# Design review: a minibinder against the Oceanobacillus phage XkdN-like protein

Target sequence: MTRPKISLMEAYMIETMRVNGITNEEIIAGVKAKDVSGWKQINEKFDFEQLIALAEKDLAAFEKVIHDGYAVKFVTVGGLERLLSLKFGKEDGKDYQKQQAGVIDLNLDEPALNELKQILSLNWKVEDGAEGISVLLKDQKDFS

Starting binder: MSKEEKKIYKYIKTILDDAFEGKLVGKKRIKDALEEMREKVKGSEELRRVYWDLLSFYNYIVKN

All structures and outcomes described here were predicted by computation, and none was verified by measurement.

## 1. D53L

The predicted takeaway for D53L was that binding deteriorated relative to the template (the best design so far). In binder helix 3, D53 had rested against target T76 and hydrogen-bonded to the backbone of V77. Leucine cannot accept that bond, which may explain why the variant had no reliable placement.

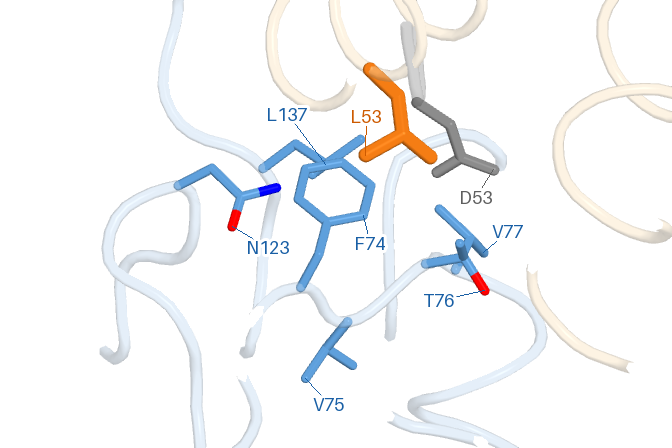
D53L near target T76 and V77, with the old side chain gray, the new one orange and target residues blue. Dashes in these pictures mark polar contacts in a single prediction; a bond that most other predictions lack is treated as absent in the text.

## 2. S56Y

In a word, the prediction for S56Y was worse. S56, in helix 3, had touched and hydrogen-bonded to target N123. With tyrosine, no convincing complex emerged, perhaps because the ring was too large for the space.

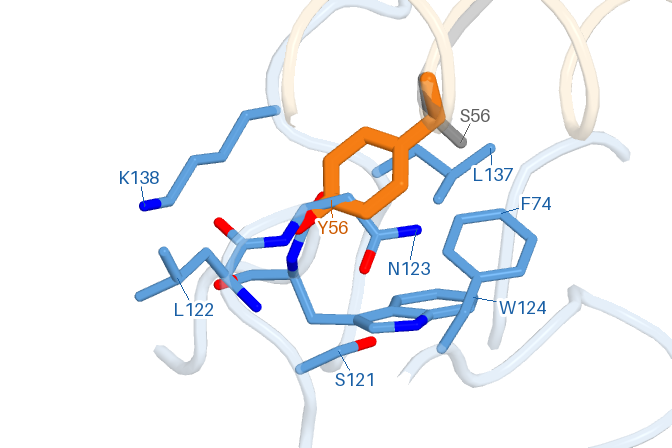
S56Y laid onto the template's pose, near target N123 and L137.

## 3. Y60F

Y60F was predicted to make the binder inferior to the template. Y60, in helix 3, had lain against target N123 and K138. Removing only its hydroxyl left the binding mode uncertain, suggesting that this polar patch needed more than a ring.

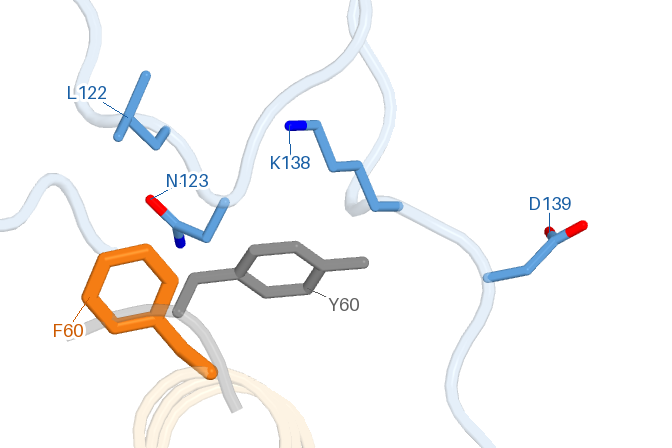
Y60F beside target N123, K138 and D139.

## 4. N59D

The computed binding call for N59D was a loss. N59, in helix 3, had hydrogen-bonded to target D139, whereas the variant found no dependable position. Aspartate probably replaced a hydrogen-bond donor with a repelling negative charge.

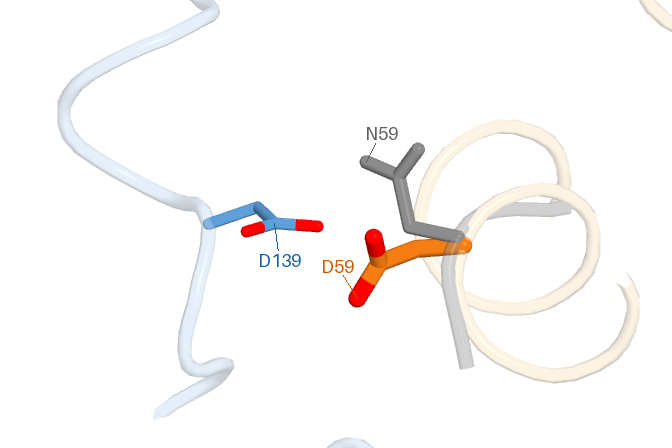
N59D laid onto the template's pose, near target D139.

## 5. F57L

With F57L, predicted binding went down against the template. F57, in helix 3, had packed against target F74, and the variant could not be placed with confidence. Leucine likely offered that ring too little surface. The starting design remained the template.

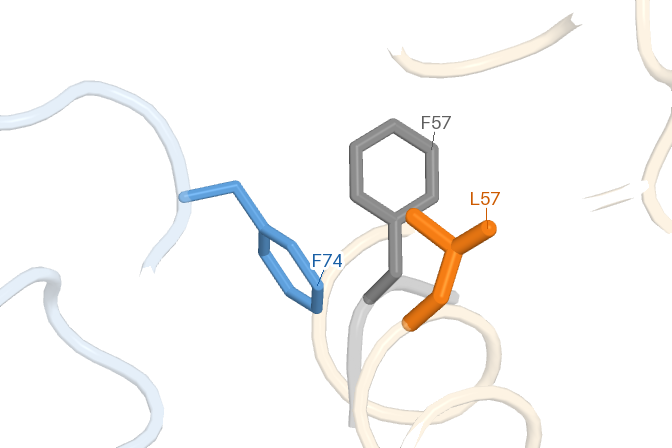
F57L beside target F74.

## 6. W52L

The takeaway for W52L was that predicted binding improved greatly, and this variant became the template. In helix 3, W52 had contacted target Q100, A101 and F143, while leucine kept only F143. Binder R38 gained a hydrogen bond to the backbone of target D142, and binder V41 reached F143. The smaller side chain may have let the target's tail settle against helix 2.

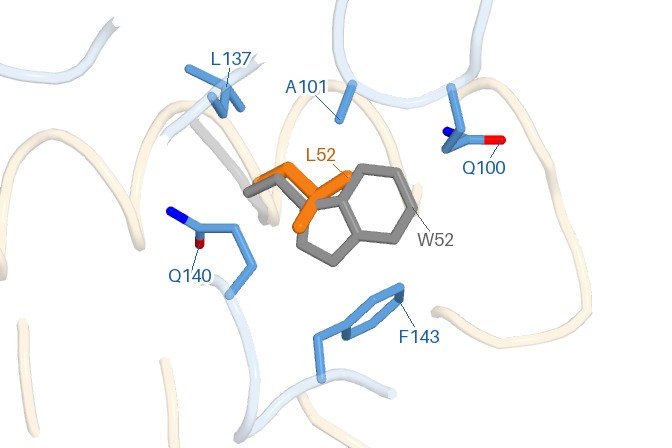
W52L among target Q100, A101 and F143.

## 7. S56N

Summed up in a word, S56N was modelled as worse. Asparagine kept serine's packing against target N123 and L137 but lost the hydrogen bond to N123, and binder R38 lost its bond to target D142. Although polar, the longer side chain apparently could not reproduce serine's geometry.

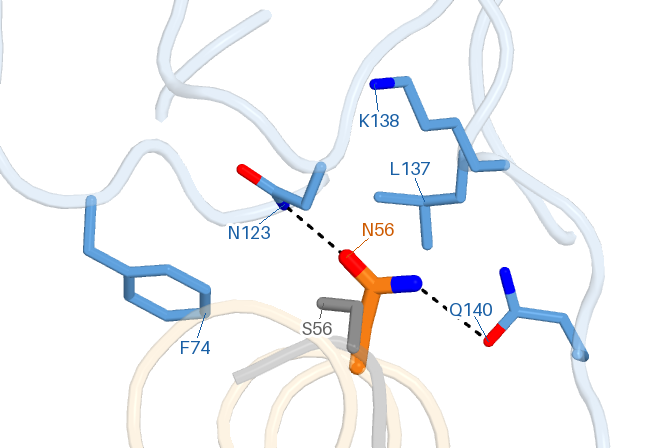
S56N beside target N123 and L137.

## 8. K42M

In expected binding, K42M left the binder inferior to the template. Both side chains at this helix 2 position touched target F143. Binder F20 gained contact with target T76, but the backbone of binder E45 lost a hydrogen bond to target Q100. These indirect shifts did not clearly explain the decline.

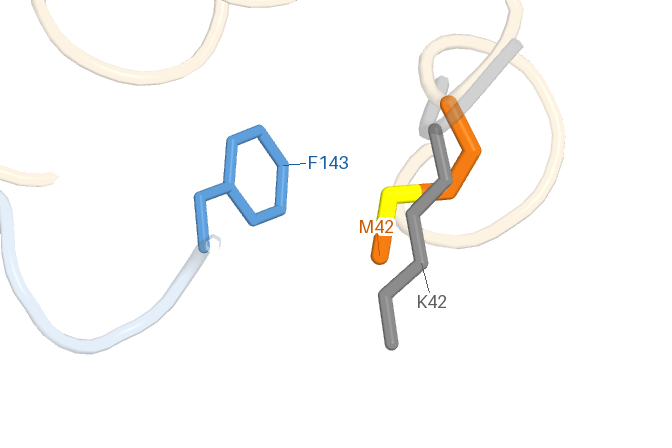
K42M beside target F143.

## 9. L52F

The binding call for L52F was a predicted loss. Phenylalanine leaned on target Q100, where leucine had met F143. Binder R49 gained contact with target K98, but binder R38 lost its bond to target D142. Together with the tryptophan result, this suggested that an aromatic ring here hindered the tail's fit.

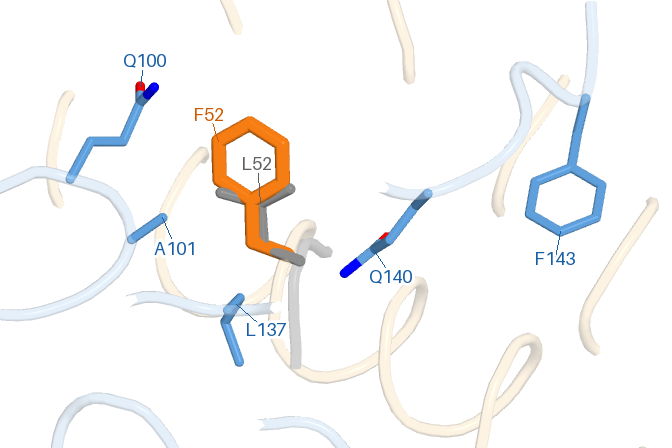
L52F near target Q100 and F143.

## 10. R48K

R48K sent modelled binding down relative to the template. Lysine preserved this helix 3 position's packing against target Q100 and F143 and added a hydrogen bond to Q100. Binder F20 and R38 gained contacts with target T76 and F143, respectively, while binder L16 left target F74. That hydrophobic loss may have mattered, but the evidence was mixed.

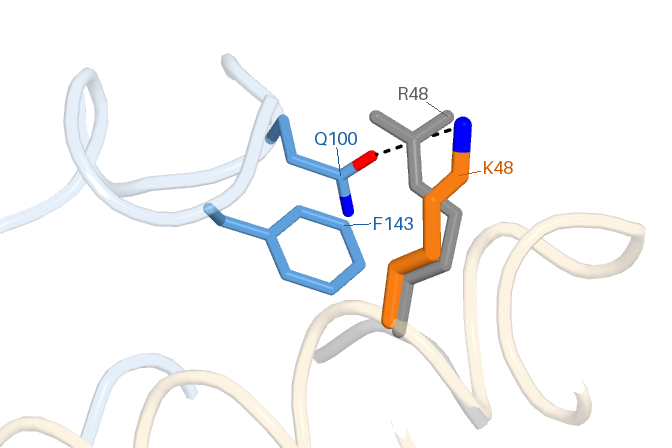
R48K beside target Q100 and F143.

## 11. S56V

For S56V, the takeaway was that predicted binding deteriorated sharply. Serine's hydrogen bond to target N123 and contact with L137 gave way to an unresolved interface. Valine is branched and lacks a hydroxyl, so the result again pointed to a tight site that needed a small hydrogen-bonding group.

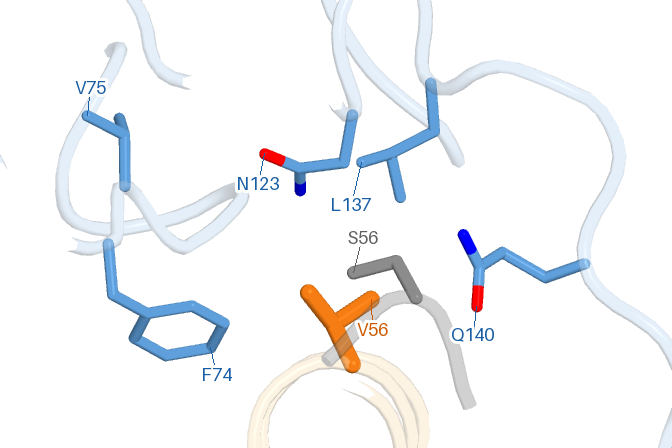
S56V near target F74, N123 and L137.

## 12. L55Y

Put briefly, the forecast for L55Y was far worse. In the template, L55 of helix 3 had no consistent target partner, and tyrosine only grazed target D139 and D142. A bulky ring may have suited this acidic loop poorly, though such light contacts did not explain so large a drop.

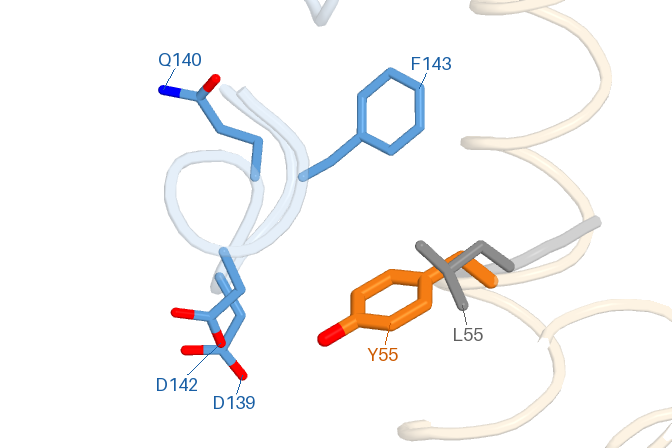
L55Y near target D139 and D142.

## 13. R48F

R48F was predicted to leave the binder on par with the template, and was not carried forward. Phenylalanine kept target Q100 but lost F143. Binder L52 also left F143, and binder E45 lost its bond to Q100. In apparent compensation, binder R38 reached F143 and binder Y60 hydrogen-bonded to the backbone of target D139.

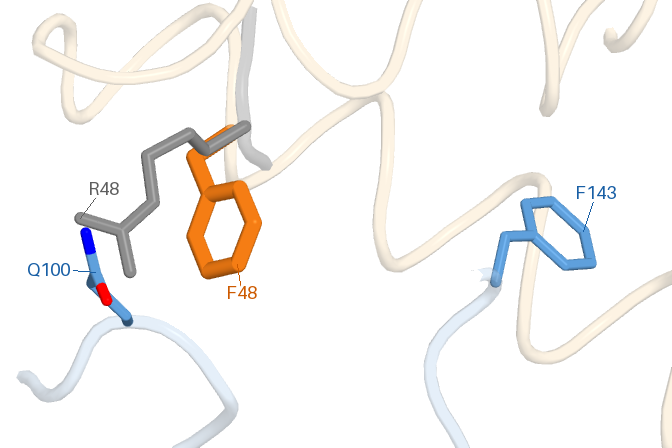
R48F beside target Q100 and F143.

## 14. L55I

The computed call for L55I was essentially no change, so the template stayed. Unlike leucine, isoleucine brushed target Q140 and D142. Target F143 traded binder V41 for binder L34, E35 and Y58, while binder R38 and R48 lost contacts with target D142 and Q100, respectively. The tail seemed to rearrange without net benefit.

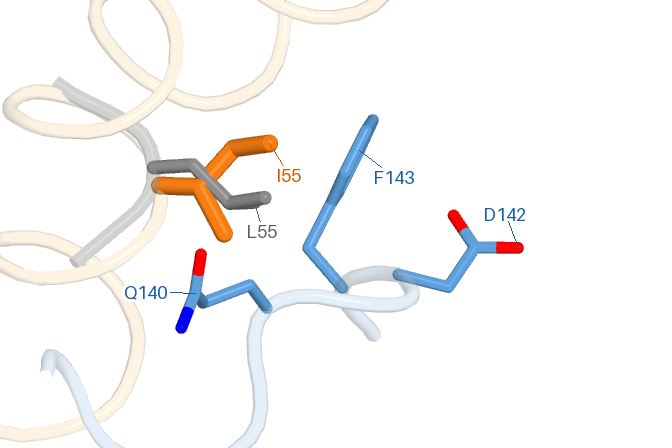
L55I near target Q140, D142 and F143.

## 15. D53N

With D53N, predicted binding fell far below the template's. Aspartate had engaged target T76 and the backbone of V77, yet the similarly shaped asparagine gave no trustworthy complex. Alongside D53L, this implied a need for the carboxylate, a strong acceptor for a backbone NH at the start of a helix.

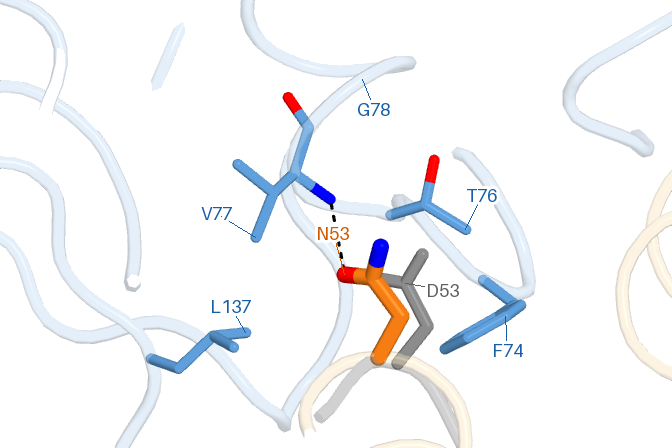
D53N beside target T76, V77 and G78.

## 16. Y60D

The modelled takeaway for Y60D was that binding deteriorated severely. Tyrosine had spanned target L122, N123 and K138, and without it the binder's position was uncertain. Aspartate was probably too short to cover that surface, and may have been repelled by target D139.

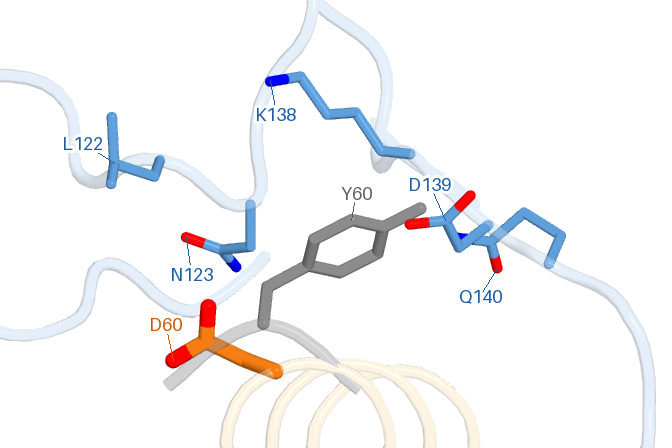
Y60D among target L122, N123, K138 and D139.

## 17. F20I and L55K

In short, F20I with L55K was predicted to be far better, and both replacements entered the template. In helix 1, I20 kept phenylalanine's contact with target F74. K55 formed a salt bridge with target D142, where leucine had lacked a steady partner.

Elsewhere, binder E45 exchanged its bond to target Q100 for a salt bridge with target K98, binder I61 reached target L122, and binder R38 lost its bond to the D142 backbone. Charge pairing plausibly helped, but neither replacement was tried alone, so neither could be given the credit.

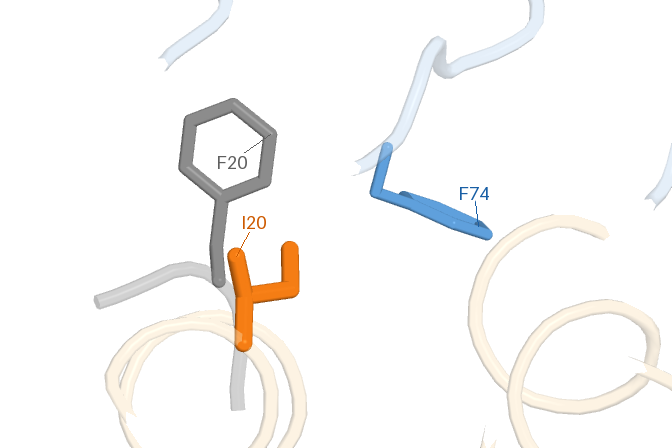
F20I beside target F74, with the old binder laid onto the new pose.

## 18. I61F

In predicted binding, I61F made the binder superior to the template, and it was kept. Near the end of helix 3, phenylalanine retained isoleucine's contacts with target F74 and L122 and added N123. Binder Y60 regained L122, while binder S56 stopped packing against N123 but kept its hydrogen bond. The larger ring likely filled this partly hydrophobic patch more fully.

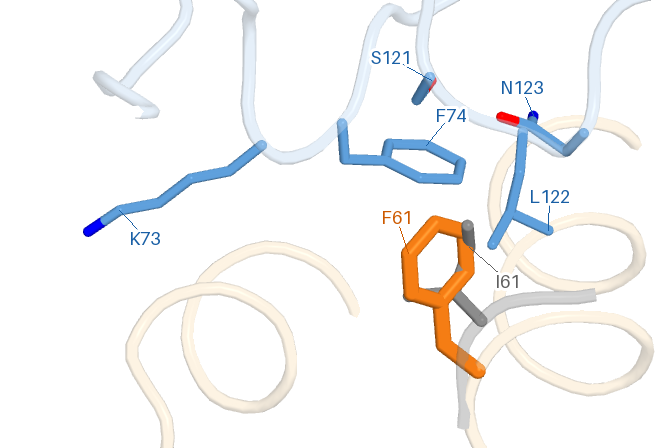
I61F among target F74, L122 and N123.

## The resulting design

The best design carried F20I, W52L, L55K and I61F. It ranked far above the start, with a confidently predicted interface.

Final binder: MSKEEKKIYKYIKTILDDAIEGKLVGKKRIKDALEEMREKVKGSEELRRVYLDLKSFYNYFVKN

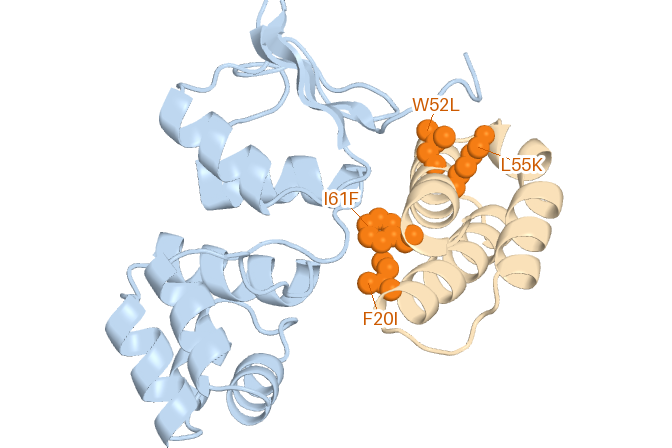
The whole final complex, with the target pale blue, the binder pale orange and side chains that differ from the start as orange spheres.

## What this target wants from a binder

The predictions favored an interface carried by binder helix 3, with two exacting polar anchors: the carboxylate of D53 at the backbone of target V77, and the small hydroxyl of S56 at target N123. Nearby, they favored hydrophobic cover for target F74 from binder L16, I20, F57 and F61, with rings at 57 and 61. Binder position 60 did best as tyrosine, which lay across target L122, N123 and K138 and, in the final design, hydrogen-bonded to D139.

At the target's tail, the predictions favored leucine at binder position 52, which surrounded target F143 together with binder V41, K42, R48 and Y51. The best design also met acids with positive charges: binder R38 and K55 at target D142, and binder R49 at target E81.

On the binder, the predictions argued against replacing D53 or enlarging S56, against aromatic bulk at 52 or 55, and against acids at 59 or 60. Even the mild replacements Y60F, R48K and K42M lowered expected binding.